Side-chain changes in a nanobody designed against a DUF2442 protein

The target was a DUF2442 domain-containing protein from Bacteroidota, possibly a single domain of it: MFPKITTAIPKPDYKLEIEFDNKIWKEFSVLPYLNYPVFQPLKDTSFFNKIIVKYDTVVWGKEEIIDFDPFTLWTESTEISKKSATT

The starting binder was a 122-residue nanobody: QVQLVESGGGVVQPGRSLRLSCAASGFIDSILIMGWYRQAPGKQRELVASISVPTGITNYADSVKGRFTISRDNSKNTMYLQMNSLKPEDTAVYYCATYGYSPRTTRRYIHWGQGTQVTVSS

Predicted complex (target, then binder):
Amino acid sequence: MFPKITTAIPKPDYKLEIEFDNKIWKEFSVLPYLNYPVFQPLKDTSFFNKIIVKYDTVVWGKEEIIDFDPFTLWTESTEISKKSATT
Amino acid sequence: QVQLVESGGGVVQPGRSLRLSCAASGFIDSILIMGWYRQAPGKQRELVASISVPTGITNYADSVKGRFTISRDNSKNTMYLQMNSLKPEDTAVYYCATYGYSPRTTRRYIHWGQGTQVTVSS
Repeated sequence: MFPKITTAIPKPDYKLEIEFDNKIWKEFSVLPYLNYPVFQPLKDTSFFNKIIVKYDTVVWGKEEIIDFDPFTLWTESTEISKKSATT
Repeated sequence: QVQLVESGGGVVQPGRSLRLSCAASGFIDSILIMGWYRQAPGKQRELVASISVPTGITNYADSVKGRFTISRDNSKNTMYLQMNSLKPEDTAVYYCATYGYSPRTTRRYIHWGQGTQVTVSS
């Protein structure tokens, strides 16, 4: 079993910063997926930025058919430091 | 529809090697992940290794890291599992599997091969 997604933030260059319920942040690149037909709408940055966290994954579009496998998001991303300077 | 054919299983002594092959055919354009699973008698099927088709990123079970290597050939229709330094606990039926997405729904598909037996015994 792997941690579930709680937050996803779209970043420049087709990157996602994803928070998981174990409080780890990871960076996921959508770029390698953009040549697959189902993901090609994400090439439009305005559309890419309208990401929603739903169904334990990320989804795009009114019909919510553009998504990723949750295991893919966990395994193909790299841990990043999101340590806050908040005091 | 995807069809998966495994080959390369057999009986070997501990410390020896085997190479498993999985040939995929049919509707393969939507495959995103290819992998190997194994199931020993009385145990649950477990992931052994996987490879992402778009990224080439691999994932391995801890019990096989450093001994097993998953790869795909340049045709992208066949993947391999090189199994080195085999141990008796690697004895299982090994299944090729693929994950992909339906173009018409968000439902993820998993397709299973019929399995190939690997037996490691002295």

The target site combined nonpolar and aromatic residues (P32, Y33, Y36, V38, F39, I65, F68 and F71) with the acids D67, D69 and E76. The nanobody met it with its three variable loops, CDR1 to CDR3, and framework residue L47. Numbering runs sequentially along each chain, and residues are the binder's unless assigned to the target. All structures and outcomes were computed, and none was measured in a laboratory.

Step 1. S52E lengthened a CDR2 serine that hydrogen-bonded to target E76. In this binder, the change was predicted to reduce binding sharply. The variant could not be placed reliably, but a glutamate here would probably repel the target's acid. S52 stayed.

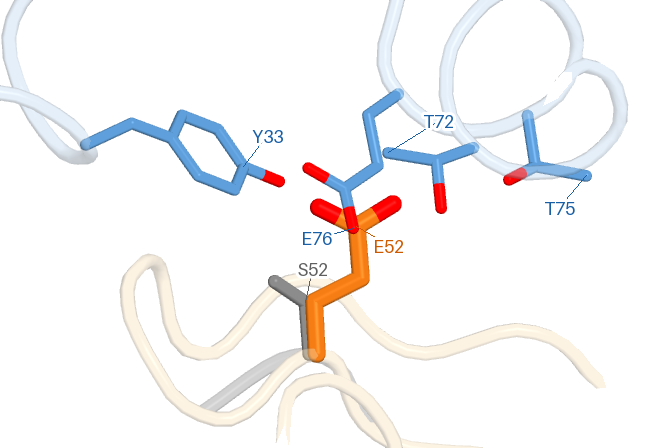
S52E overlaid on the earlier pose near target Y33, T72 and E76, with the old side chain gray, the new one orange and target residues blue. Here and below, any dashes link polar atoms that lie close in one sampled model; the text counts only contacts that most of the models share.

Step 2. Y101R+R108G altered CDR3, where Y101 grazed target D67, F68 and D69, and R108 formed a salt bridge with target D67 and lay against D69. Swapping in the pair was expected to leave a weaker binder. No dependable complex emerged. Losing the salt bridge was a plausible cause, though Y101R may have contributed, and both were dropped.

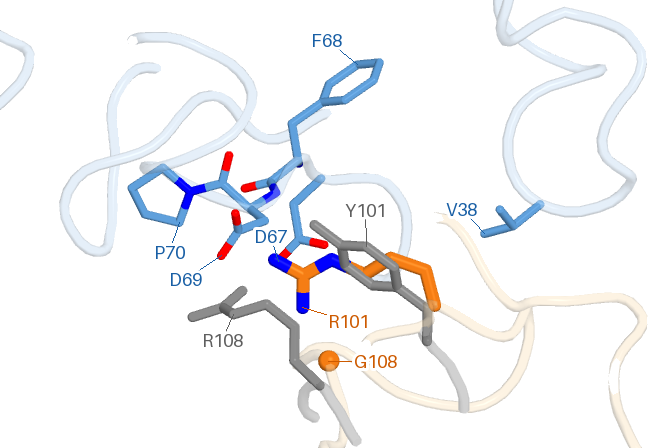
Y101R+R108G beside target V38, D67, F68 and D69.

Step 3. T55S removed a methyl group from a CDR2 threonine that touched target P32 and Y33 and hydrogen-bonded to E76. The variant's predicted engagement faded, and its placement was uncertain. Serine retains the hydroxyl, so the methyl may have supplied packing or steadied the loop. T55 stayed.

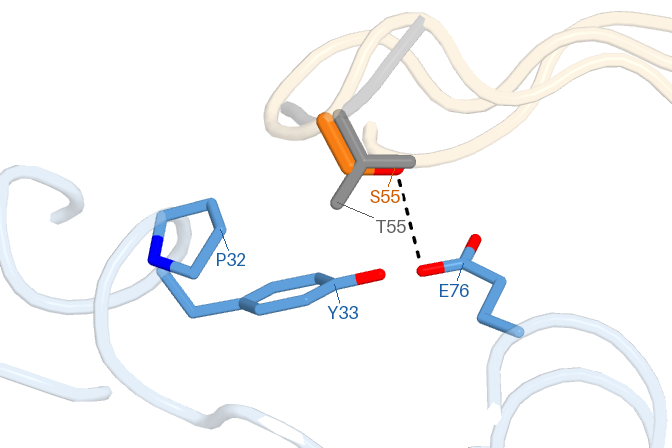
T55S near target P32, Y33 and E76.

Step 4. P54A+R108S replaced the CDR2 proline nestled against target P32, Y33 and Y36, and the arginine paired with target D67. The computed call was that binding fell steeply. No trustworthy structure resulted, but shortening both side chains probably weakened two separate anchors. Neither change was kept.

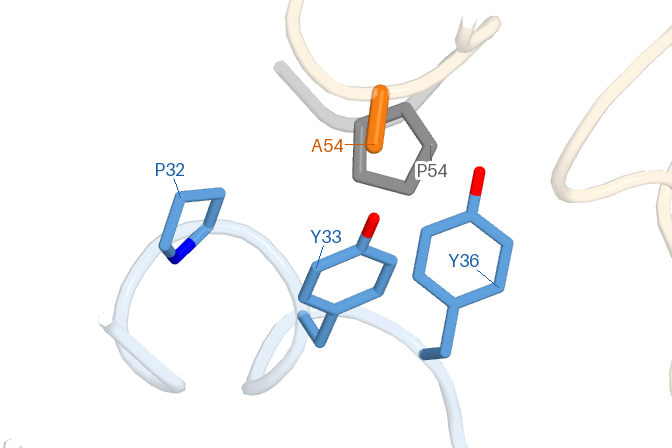
P54A facing target P32, Y33 and Y36.

Step 5. I31F+V53W+I57W introduced three aromatic rings. I31 in CDR1 and V53 in CDR2 had brushed target Y36, while I57 rested on target E76. The model estimated greatly diminished binding and settled on no clear arrangement. The combined bulk may have crowded the interface, and all three were discarded.

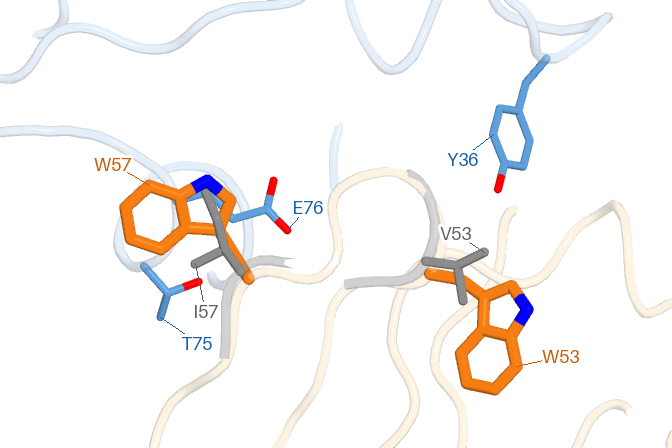
V53W and I57W with target Y36, T75 and E76.

Step 6. P54I changed only the proline against target P32, Y33 and Y36. The variant's predicted grip was far looser than before, and its position was unresolved. Since isoleucine is also nonpolar, proline's compact shape or its restraint of the backbone probably mattered. P54 stayed.

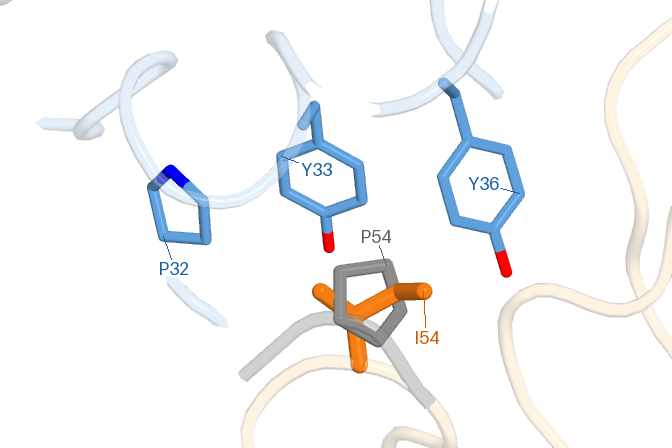
P54I beside target P32, Y33 and Y36.

Step 7. I57L+Y101L put leucines in place of the isoleucine on target E76 and the tyrosine skimming target D67, F68 and D69. In this binder, the pair was predicted to reduce binding severely. Without a reliable complex, the contacts offered no explanation. The starting nanobody remained the best design so far.

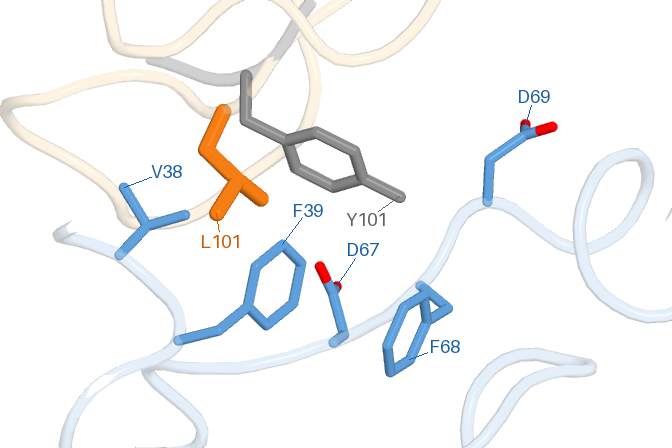
Y101L near target V38, F39, D67, F68 and D69.

Step 8. Y99T shrank a CDR3 tyrosine that had no lasting contact with the target. Swapping in threonine was expected to make a much stronger binder. T99 only grazed target D69, but S52 now pressed against target E76, and N59 against target F71. Removing the ring may have let the whole binding face settle closer. Y99T was carried forward.

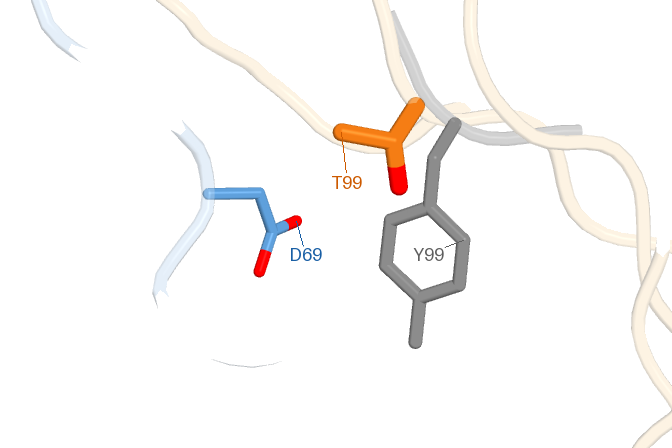
Y99T beside target D69.

Step 9. I33R+T105M changed a CDR1 isoleucine lying against target D69 and a CDR3 threonine with no regular partner. Predicted engagement intensified. R33 formed a salt bridge with target D69, leaned on F71 and hydrogen-bonded to T72, while binder S52 gained a hydrogen bond to target Y33. M105 found no partner, so matching the acid with a positive charge seemed the likelier cause, although it was not tested alone. Both changes entered the best design so far.

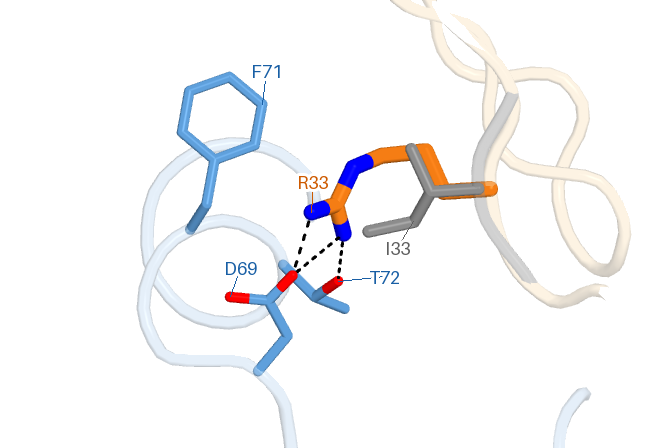
I33R among target D69, F71 and T72.

Step 10. D29S+T106F altered two marginal contacts, those of CDR1 D29 with target Y36 and CDR3 T106 with target I65. The computed call was that binding stayed roughly flat. Binder S29 remained marginal, whereas F106 rested fully on target I65 without evident net benefit. Neither was adopted.

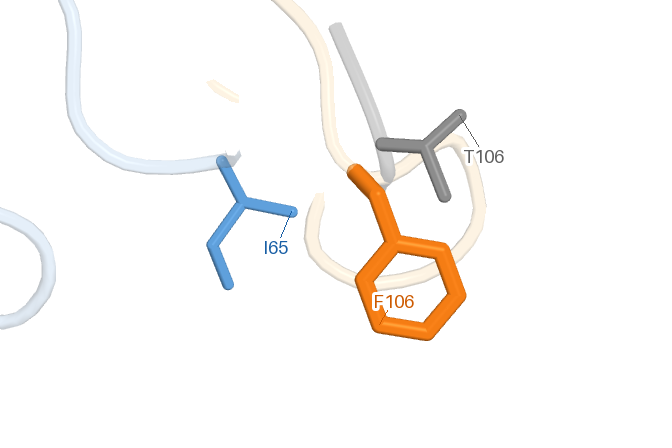
T106F next to target I65.

Step 11. R33N+P54W+I57K replaced the arginine engaging target D69, F71 and T72, the proline against target P32, Y33 and Y36, and the isoleucine on target E76. The model estimated heavily diminished binding and gave no credible placement. A lost salt bridge and an oversized ring could each have contributed. All three were dropped.

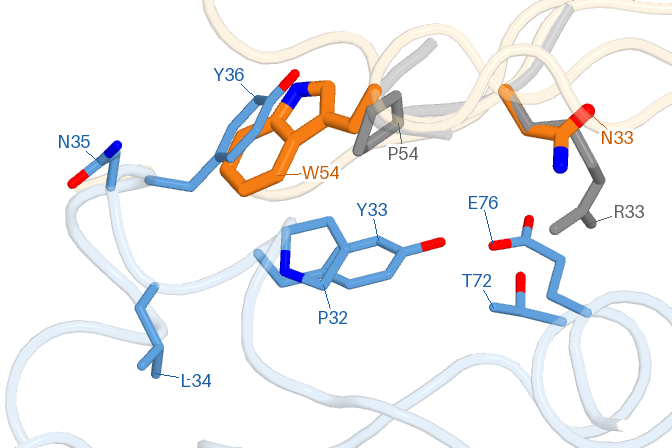
R33N and P54W overlaid on the earlier pose near target P32, Y33, Y36 and T72.

Step 12. T106F alone replaced the threonine that brushed target I65. The modelled grip was about as tight as before. The ring again lay on that isoleucine, suggesting that this extra nonpolar contact was worth little by itself. The change was not kept.

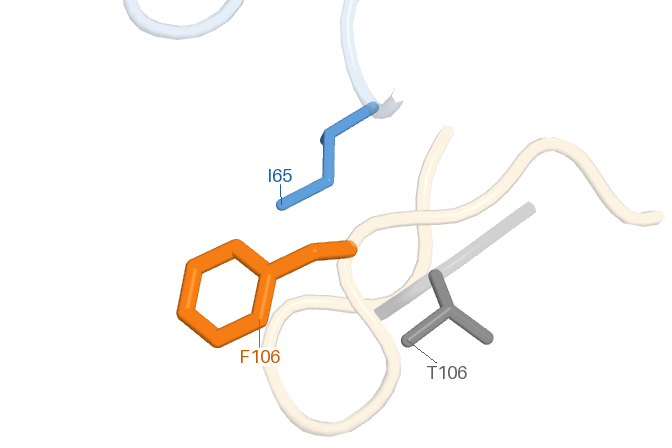
The single change T106F beside target I65.

Step 13. Y101N+M105T+T106W reworked CDR3, where Y101 now rested on target V38, M105 lacked a steady contact and T106 skimmed target I65. In this binder, the trio was predicted to boost binding. N101 still met target V38, the restored T105 grazed target I65, and W106 lay against it. Tryptophan's broad ring may have covered that isoleucine better than phenylalanine had, but the other changes could equally have helped. All three were carried forward.

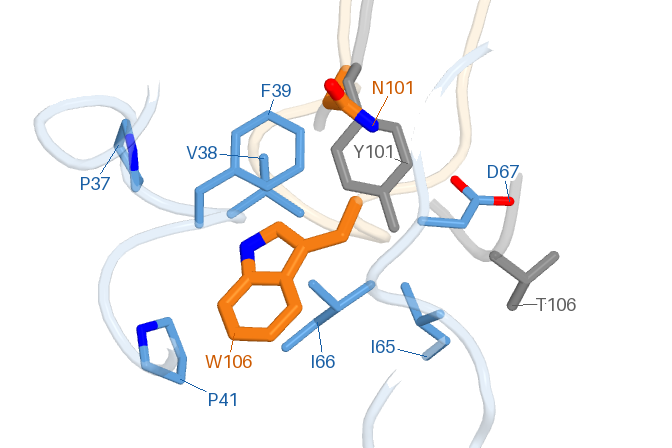
Y101N and T106W near target V38, F39, I65 and D67.

Step 14. D29L+S30R+R108G changed D29, which brushed target Y36, its unpartnered neighbour S30, and R108, which paired with target D67 and lay along F68 and D69. Swapping in these residues was expected to leave a far weaker binder. None held a steady contact, and L32 lost its packing against target Y33. As in steps 2 and 4, removing R108 was a likely cause but was not isolated. The set was discarded.

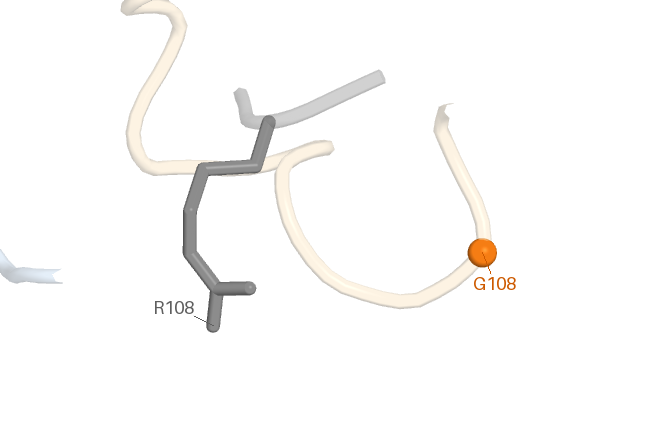
R108G with the earlier binder overlaid on the new pose and no target residue close enough to draw.

Step 15. I31R put a charge in place of the CDR1 isoleucine at the edge of target Y36. Predicted engagement faded markedly. R31 still grazed that tyrosine, but L32 lost its packing against target Y33 and F39, as did W106 against target I65. The isoleucine probably supported the loop shape that seated these contacts, and it stayed.

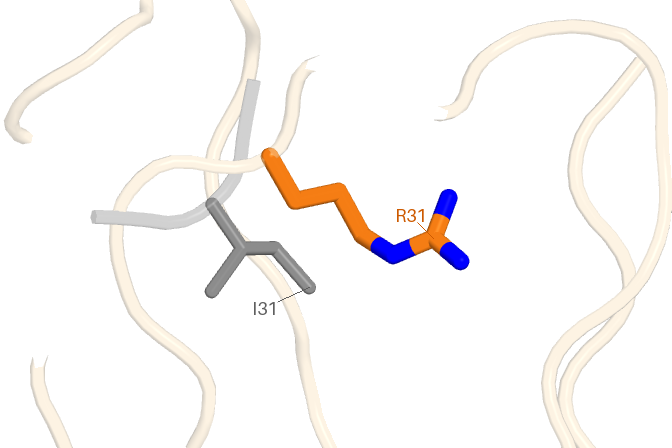
I31R, with no target residue near enough to be shown.

Step 16. T55K replaced the threonine that touched target P32 and hydrogen-bonded to E76. The computed call was that binding went down. Yet K55 formed a salt bridge with target E76, contacted target P32, Y33 and E76, and hydrogen-bonded to the target backbone at S29 and E76. Meanwhile, S52 lost its hydrogen bond to target Y33. That loss, or the cost of immobilizing and desolvating a lysine, may have outweighed the gains. T55 stayed.

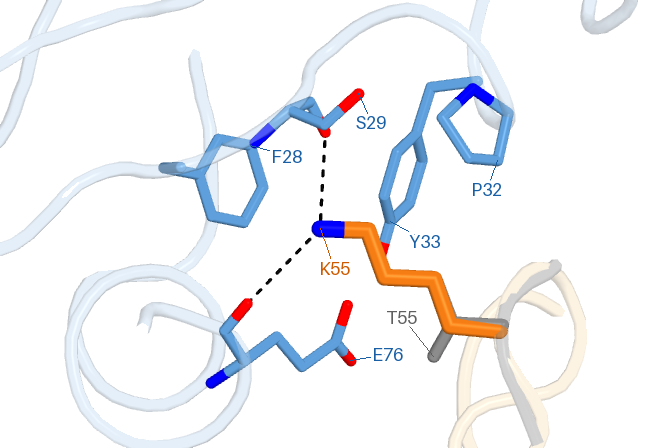
T55K among target S29, P32, Y33 and E76.

Step 17. I31L+S52K changed the isoleucine brushing target Y36 and the serine hydrogen-bonded to target Y33 and E76. The model estimated greatly diminished binding, with no dependable geometry. Together with step 1, this suggested that position 52 lacked room for a long side chain of either charge, although I31L may have shared the blame. Both were dropped.

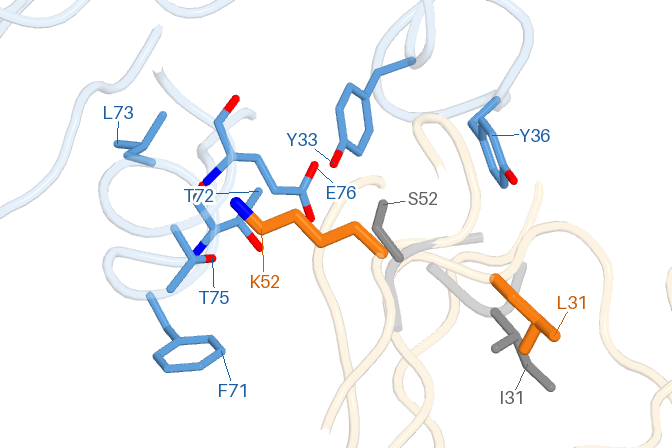
I31L+S52K overlaid on the earlier pose near target Y33, Y36, T72 and E76.

Step 18. R33I+W106T restored two starting residues, removing the arginine at target D69, F71 and T72 and the tryptophan on target I65. The predicted grip was much looser than before. I33 merely rested on target D69, and T106 held no steady contact. The lost interactions probably explained the decline, though their shares could not be separated. Neither reversal was kept.

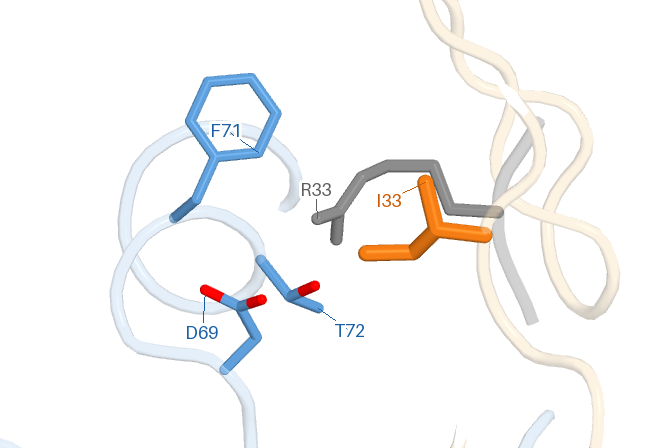
R33I beside target D69, F71 and T72.

The best design overall came from step 13 and carried I33R+Y99T+Y101N+T106W. It had a confidently modelled interface and was predicted to bind far better than the starting nanobody.

Its sequence was: QVQLVESGGGVVQPGRSLRLSCAASGFIDSILRMGWYRQAPGKQRELVASISVPTGITNYADSVKGRFTISRDNSKNTMYLQMNSLKPEDTAVYYCATTGNSPRTWRRYIHWGQGTQVTVSS

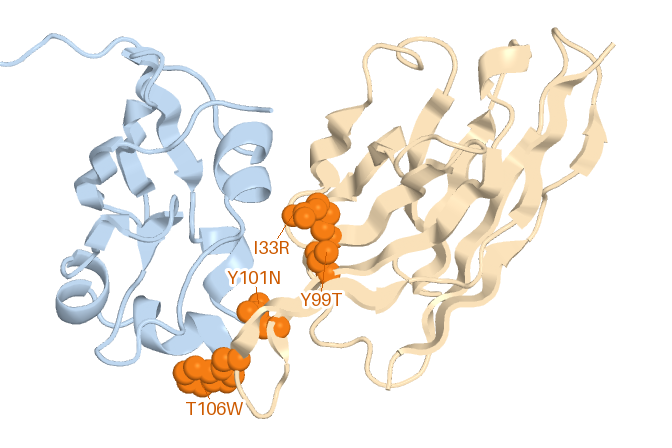
The final complex, with the target pale blue, the binder pale orange and side chains that differ from the start as orange spheres.

The predictions favored a binder that met the target's acidic loop with two arginines, R33 at target D69 and R108 at target D67, although neither was changed alone. Target E76 was better served by the short hydroxyl side chains of S52 and T55. Nonpolar packing came from L32 on target Y33, Y36 and F39, and from compact P54 on target P32, Y33 and Y36. L47 and N59 met target F71, and I57 rested on target E76. In CDR3, the predictions preferred threonine to tyrosine at 99 and, as a set, N101 at target V38 with T105 and W106 at target I65.

They disfavored long charged residues at 52, serine or lysine at 55, arginine at 31, added aromatic bulk across 31, 53 and 57 together, and every variant lacking P54 or R108. Extra contacts did not guarantee better predicted binding, and the fit of the rest of the interface appeared to matter as much as what a new side chain touched.